# Substitutions in a nanobody against a GIY-YIG nuclease family protein

The target is a GIY-YIG nuclease family protein from Bacteroidota.

Target sequence: MKTKKELKDIYKEMKFKMGVFQIRNMVNGKIYVEGSLDLVAIWNRHKFQLKMGVHPNEELQNDWKELGEEHFAYEILSEIKQDDTENVDYLKEVRQLELLFIEELQPFDEKGYNRRRRV

Starting nanobody, numbered sequentially along the chain: QVQLVESGGGLVQAGGSLRLSCAASGFTGSDIMNAWFRRAPGKEREFVAAISWSSGARFYTDSVKGRFTISRDHAKNTVSLQMNSLRPEDTAVYYCATTDAEEERLYWGQGTRVTVSA

A model of the two together, with the target as the first chain:
């Protein structure tokens, strides 16, 4: 049985996949693009919300319900290497990488599910 | 006005190496992500690698990990992509790109052609 301290030590040594992913509707080609410090956890959250019918993105939720899970792909667009020991603000870097992909892919309107930032 | 100029493309045999360079000018922001994308014949443009200008954090697509290295040189205001162990499927026009978080805009260079022969 592991102690609370031993569990904390194991958690500290875990490496999370950080980067940018997309959810792609394989029928209409629409995409949803997002950056995360934990690409596995964020996908699990999206899947749970979509399966339960409670996803906050209405358009994505509607398409998921109509088409079914098998018509959506989860794709990692880029992940960061975590072998650095430098004092890096990974949240800031992931958000900048997210912006790169948002500007490149323009996942809005007919192309995707992302909402534009407020004008 | 932001300007990006790529250089270093060419013809190389499989297993060879090339170093691409991107000279950048005209930036007004401080939070800059520099990137390389590529477009192979008949394919959509795809991400290759990125580096944060200030922090040096590096990002790669899976197909180039271990073969390509992105770097930056603050003194020369350049970003470079060292491409080793090249394969025919790396054949593409390579584009330098940059974002500025404050401007929320993506700027592109003209591209440089890389051809890898079998």
């Amino acid at each position: 049985m592991k102690t609370k301290k031993e569990l904390k030590d194991i958690y500290k040594e875990m490496k999370f996949k950080m980067g940018v992913f997309q959810i792609r509707n394989m029928v209409n080609g629409k995409i949803y693009v997002e950056g995360s410090l934990d690409l596995v956890a964020i996908w699990n959250r999206h899947k749970f919300q979509l399966k339960m019918g409670v996803h906050p993105n209405e358009e994505l939720q509607n398409d998921w319900k109509e088409l079914g899970e098998e018509h959506f792909a989860y794709e990692i667009l880029s992940e960061i290497k975590q072998d650095d020991t430098e004092n890096v603000d990974y949240l800031k870097e992931v958000r900048q990488l997210e912006l790169l992909f948002i500007e490149e892919l323009q996942p809005f309107d007919e192309k995707g599910y992302n909402r534009r930032r407020r004008v | 006005q932001v300007q990006l100029v790529e250089s270093g493309g060419g013809l190389v045999q499989a297993g060879g190496s090339l170093r691409l360079s991107c000279a950048a000018s005209g930036f007004t922001g401080s939070d800059i992500m520099n990137a390389w994308f590529r477009r192979a014949p008949g394919k959509e443009r795809e991400f290759v690698a990125a580096i944060s200008w200030s922090s040096g954090a590096r990002f790669y697509t899976d197909s180039v990990k271990g073969r390509f290295t992105i770097s930056r040189d603050h003194a020369k205001n350049t970003v470079s992509l060292q491409m080793n162990s090249l394969r025919p499927e790396d054949t593409a026009v390579y584009y330098c790109a940059t974002t500025d978080a404050e401007e929320e805009r993506l700027y592109w260079g003209q591209g440089t052609r890389v051809t890898v022969s079998a």

Every structure and binding outcome here is predicted, and none is measured.

1. Versus the parent, here the starting nanobody, the Ala57→Leu/Leu106→Val mutant is predicted to bind about equally well. In CDR2, Leu57 keeps alanine's contact with target Glu93 and also reaches Val88 and Tyr90. In CDR3, Val106 trades target Glu104 for Leu99 and Leu100 while staying against Glu103. Losses elsewhere, including the salt bridge from binder Lys65 to target Glu79, may offset these gains. Neither substitution is kept.

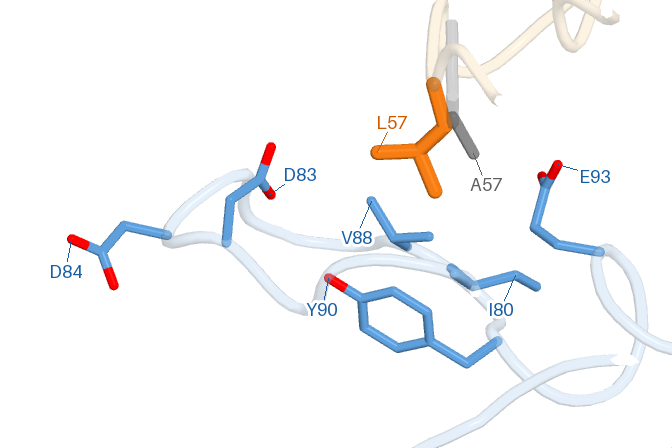
Ala57→Leu near target Val88, Tyr90 and Glu93, with the old side chain gray, the new one orange and target residues blue. Throughout, dashed lines are the polar contacts of just the one model drawn; a bond that most other predictions lack is treated as absent in the text.

2. Glu104→Asp leaves the nanobody a weaker binder in the prediction. The parent's glutamate rests against target Leu99 and forms a salt bridge with Arg117. Aspartate has the same charge but is one carbon shorter, so it may reach these partners less easily, although the mutant cannot be placed reliably. The parent stays.

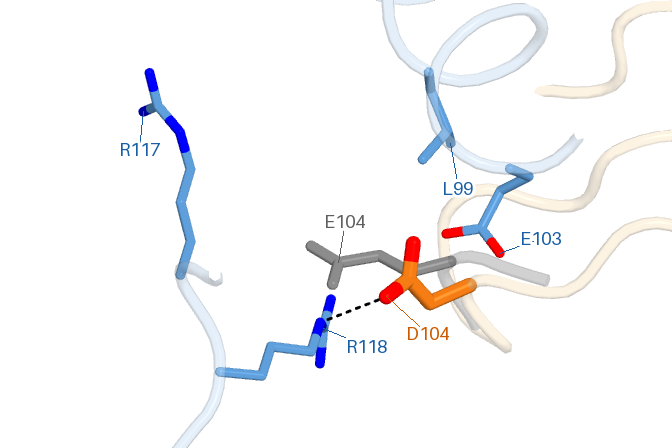
Binder Glu104→Asp beside target Leu99, Glu103 and Arg117.

3. Modelled binding under Ser55→Tyr/Phe59→Lys is severely impaired. In the parent's CDR2, Ser55 hydrogen-bonds to target Glu93, and Phe59 covers target Ile80, Glu93 and Leu97. No dependable structure emerges, but tyrosine may crowd a small polar site, and lysine would bring charge to a largely hydrophobic patch. Both are dropped.

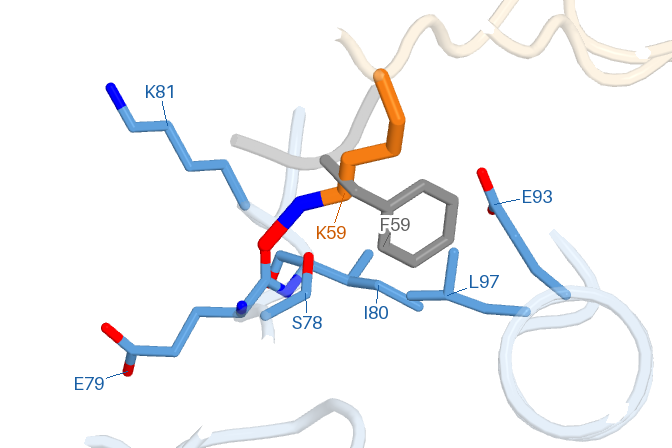
Phe59→Lys beside target Ile80, Glu93 and Leu97.

4. Predicted affinity for the Met33→Gln/Phe59→Ile mutant goes down sharply. Met33, in the parent's CDR1, lies against target Gln96 and Leu97, and binder Phe59 shares that leucine. A polar amide and a smaller, branched side chain could each loosen this packing, though the new contacts are uncertain. The parent is retained.

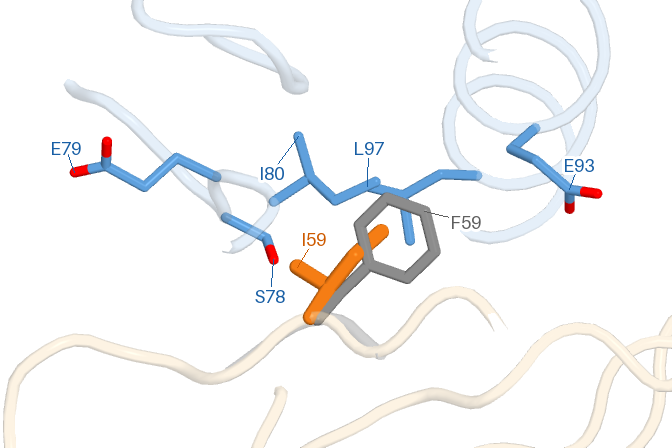
Phe59→Ile, overlaid on the parent's pose, near target Ile80, Glu93 and Leu97.

5. All told, the Ala50→Ile mutant is expected to bind much more weakly. This CDR2 alanine only grazes target Leu97, which might suggest room for a larger hydrophobic group. The mutant finds no convincing pose, however, so the space may fit little more than a methyl. Alanine stays.

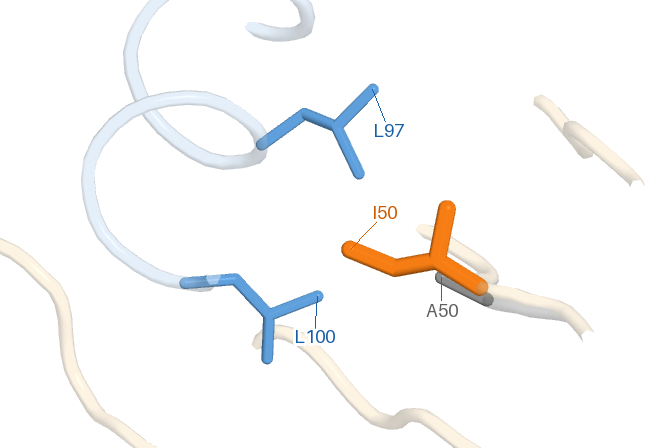
Ala50→Ile, overlaid on the parent's pose, near target Leu97 and Leu100.

6. Next to the parent, the Ser52→Lys/Leu106→His mutant is predicted to bind far worse. Binder Ser52 hydrogen-bonds to target Glu93, while Leu106 leans on target Glu103 and Glu104. Lysine complements the nearby charge but may be too long, and histidine may pack less well than leucine. With no trustworthy pose, these remain guesses, and neither substitution is kept.

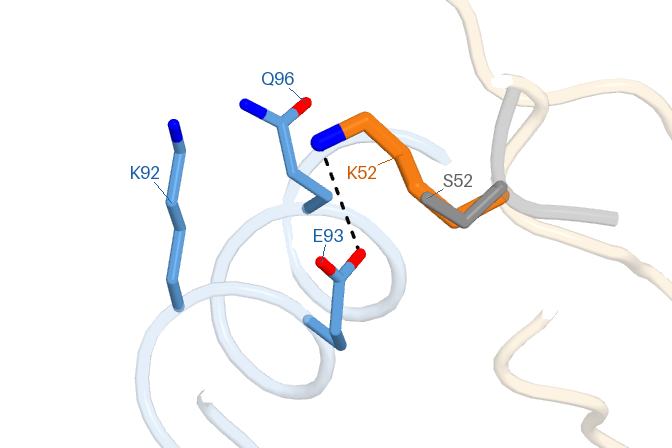
Ser52→Lys beside target Lys92, Glu93 and Gln96.

7. Versus the parent, the Ser55→Arg/Leu106→Asp mutant is modelled as a much weaker binder, and its placement is unresolved. Arginine removes the small hydroxyl that bonds to target Glu93. Aspartate would put a negative charge beside target Glu103 and Glu104, where repulsion is plausible. The parent stands.

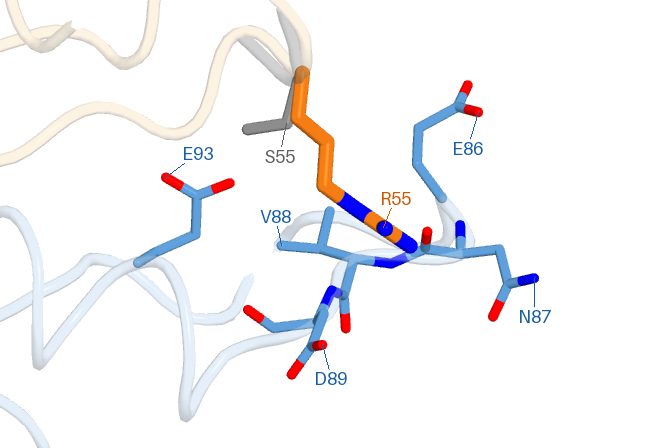
Ser55→Arg, overlaid on the parent's pose, near target Val88, Asp89 and Glu93.

8. Ile32→Leu/Phe59→Leu leaves the nanobody a far weaker binder by prediction. Binder Ile32 only brushes target Gln96, whereas Phe59 meets Ile80, Glu93 and Leu97 on the target. Both substitutions stay hydrophobic, so shape may be the problem, but there is no reliable structure to show where. Both are discarded.

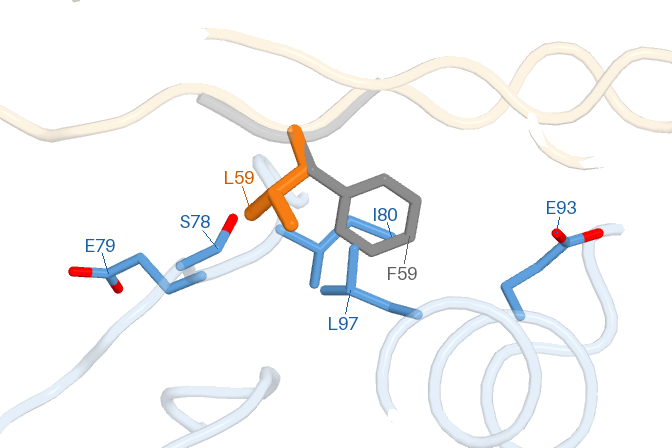
Phe59→Leu, overlaid on the parent's pose, near target Ile80, Glu93 and Leu97.

9. Computed binding under Ile32→Arg/Leu106→Val is improved. Position 32 goes from a glancing contact to a backbone hydrogen bond with target Gln96, and Val106 keeps target Glu103 while releasing Glu104. The pose shifts as well. Binder Met33 gains its own backbone bond to Gln96, framework Arg45 switches its salt bridge from target Glu104 to Glu103, and framework Phe47 leaves target Ser78 and Leu97 for Glu104. The gain may come from this reseating, and neither substitution can be credited alone. This mutant becomes the parent.

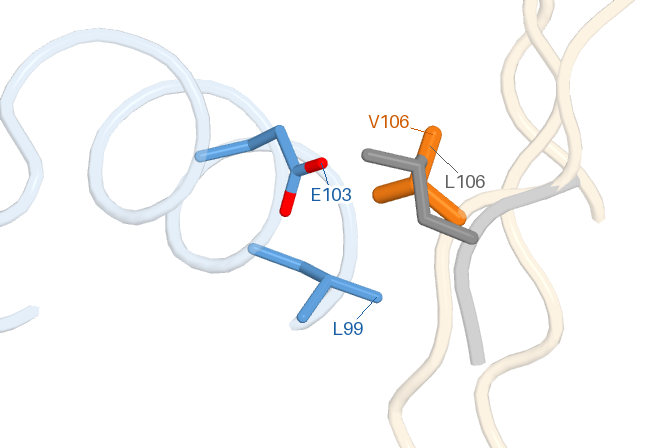
Leu106→Val near target Leu99 and Glu103, with the previous binder overlaid on the new pose.

10. Predicted affinity for the Arg32→Ser/Met33→Val mutant falls steeply. Both parent residues make backbone hydrogen bonds with target Gln96, and Met33 also spans target Leu97 and Leu100. Short, branched valine probably cannot cover that stretch of helix, although the mutant's contacts cannot be assigned. The parent is unchanged.

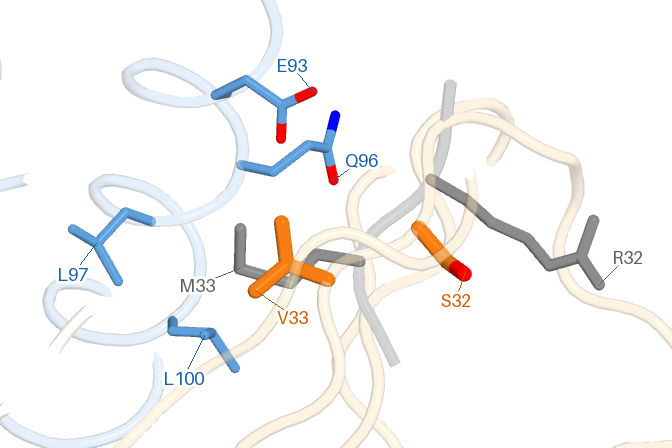
Arg32→Ser/Met33→Val beside target Gln96, Leu97 and Leu100.

11. All told, the Phe59→Met/Asp100→Ser mutant is predicted to bind more strongly. Met59 keeps the ring's contacts with target Ile80 and Leu97, and binder Ser100, like the aspartate, hardly meets target Leu99. Nearby packing rearranges, with binder Phe47 gaining target Phe101 and binder Val106 gaining Leu100. Flexible methionine may fit better, or shedding a negative charge may help near an acidic surface, but the contacts do not settle which. Both are carried forward.

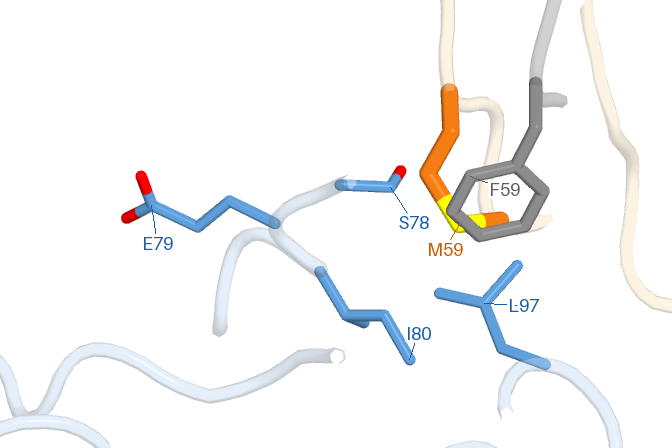
Phe59→Met beside target Ile80 and Leu97.

12. Next to the parent, the Ser52→Tyr/Val106→Asn mutant is expected to bind much worse, and it has no credible pose. Tyrosine may be too bulky to reproduce serine's hydrogen bond to target Glu93. Asparagine puts a polar amide where valine nestles against target Leu99, Leu100 and Glu103. Neither is adopted.

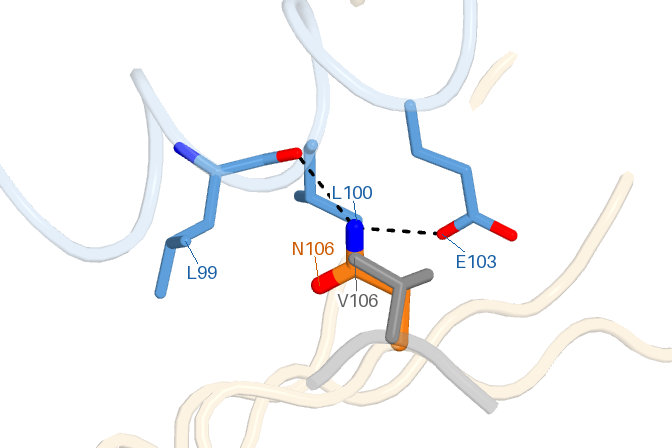
Val106→Asn beside target Leu99, Leu100 and Glu103.

13. Versus the parent, the Ala101→Leu mutant is predicted to be the stronger binder. This CDR3 alanine touches only target Gln96, while leucine extends to Lys92 and Arg95 too. These charged residues have long hydrocarbon stems, which probably give leucine a surface to pack against. Binder Met33 also regains target Leu97. The gain belongs to this one substitution, which joins the parent.

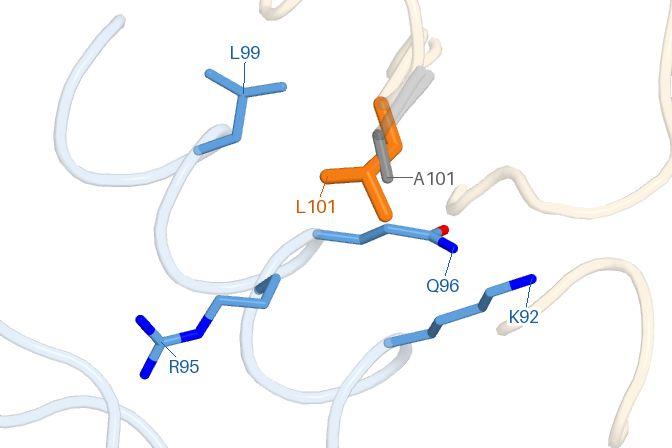
Ala101→Leu beside target Lys92, Arg95 and Gln96.

14. Asn34→Thr/Ala57→Leu leaves the nanobody a stronger binder in the prediction. Position 34 has no persistent target contact before or after. Ala57 only skims target Glu93, whereas Leu57 settles against the hydrophobic ring of target Tyr90, and binder Ser54 gains a hydrogen bond to Glu93. Leucine offers the visible explanation, but it brought no net gain in mutant 1, and threonine could act indirectly. Both are kept.

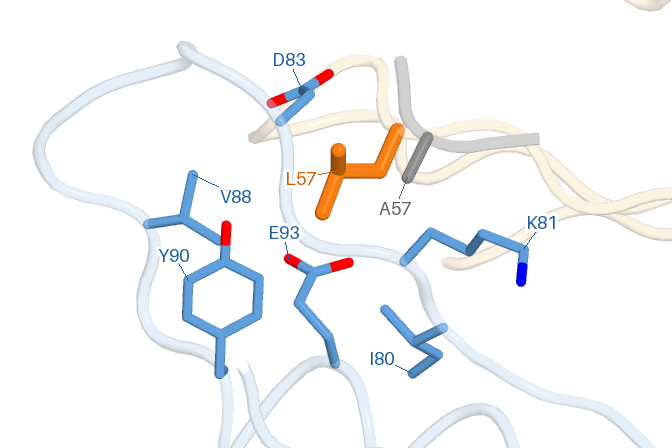
Ala57→Leu beside target Val88, Tyr90 and Glu93.

15. Modelled binding under Met33→Ala/Glu104→Asp is greatly impaired. Ala33 retains the backbone bond and packing with target Gln96 but loses Glu93, Leu97 and Leu100. Binder Arg32 and Thr99 also lose their hydrogen bonds to Gln96. Asp104 still pairs with target Arg117, which points toward the missing methionine, though aspartate alone was unfavorable in mutant 2. The parent stays.

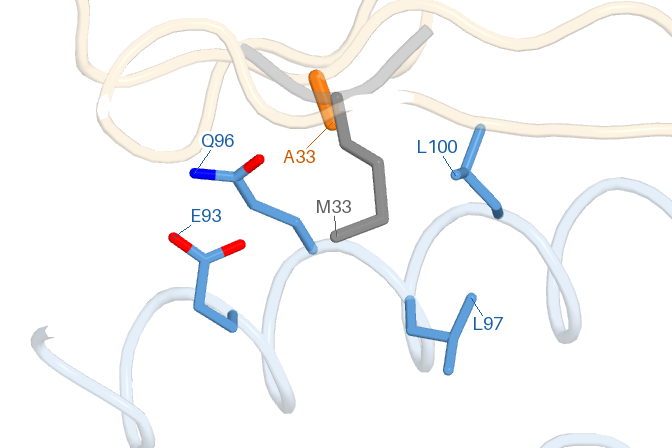
Met33→Ala beside target Glu93, Gln96, Leu97 and Leu100.

16. Predicted affinity for the Arg32→Ile/Val106→Leu mutant stays about the same. Ile32 keeps the backbone bond to target Gln96, so that bond does not require arginine. Leu106 exchanges target Leu99 for Glu104. Binder Met33 loses some contacts while Asp31, Phe47 and Leu57 gain others. Since this reverses mutant 9, that pair's benefit seems to depend on the surrounding sequence. The parent is retained.

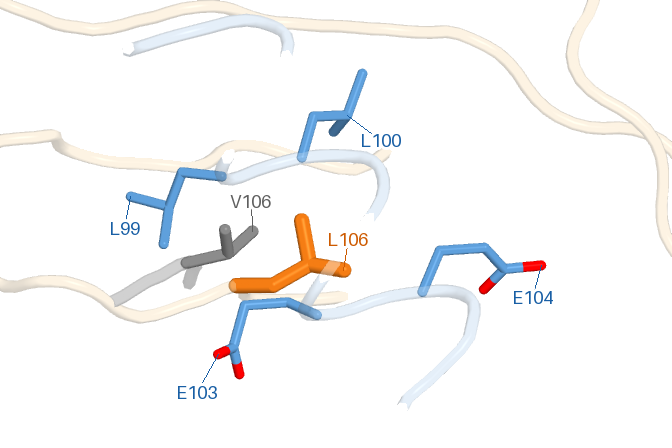
Val106→Leu beside target Leu99, Leu100, Glu103 and Glu104.

The best design is mutant 14, which is predicted to bind far better than the starting nanobody and has a confidently modelled interface. It carries Ile32→Arg/Asn34→Thr/Ala57→Leu/Phe59→Met/Asp100→Ser/Ala101→Leu/Leu106→Val.

Final sequence: QVQLVESGGGLVQAGGSLRLSCAASGFTGSDRMTAWFRRAPGKEREFVAAISWSSGLRMYTDSVKGRFTISRDHAKNTVSLQMNSLRPEDTAVYYCATTSLEEERVYWGQGTRVTVSA

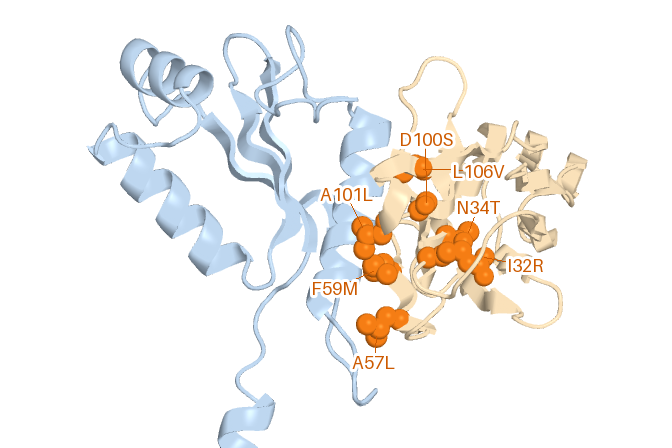
The final complex, with the target pale blue, the binder pale orange and side chains that differ from the start as orange spheres.

The predictions favor a binder that covers the target's helical face from Tyr90 to Glu104 with well-fitted hydrophobic side chains. Binder Met33 spans the center, around target Gln96, Leu97 and Leu100, and binder Met59 bridges target Ile80 and Leu97. Leucine suits binder position 101 and apparently 57, while valine or leucine serves at 106. Framework Phe37, Phe47 and Trp108 add aromatic packing along target residues 100 to 104.

The favored polar contacts are small serines at binder positions 52, 54 and 55 for target Glu93, and hydrogen bonds from positions 32, 33 and 99 to target Gln96. Binder Asp31, Arg45 and Glu104 form salt bridges with target Lys92, Glu104 and Arg117, respectively.

The clearest changes to avoid are enlarging binder Ala50 to isoleucine and shortening binder Glu104 to aspartate. On the evidence of paired substitutions only, the predictions also disfavor bulky residues at 52 or 55, shorter or polar residues at 33, polar or charged residues at 106, and lysine, isoleucine or leucine at 59.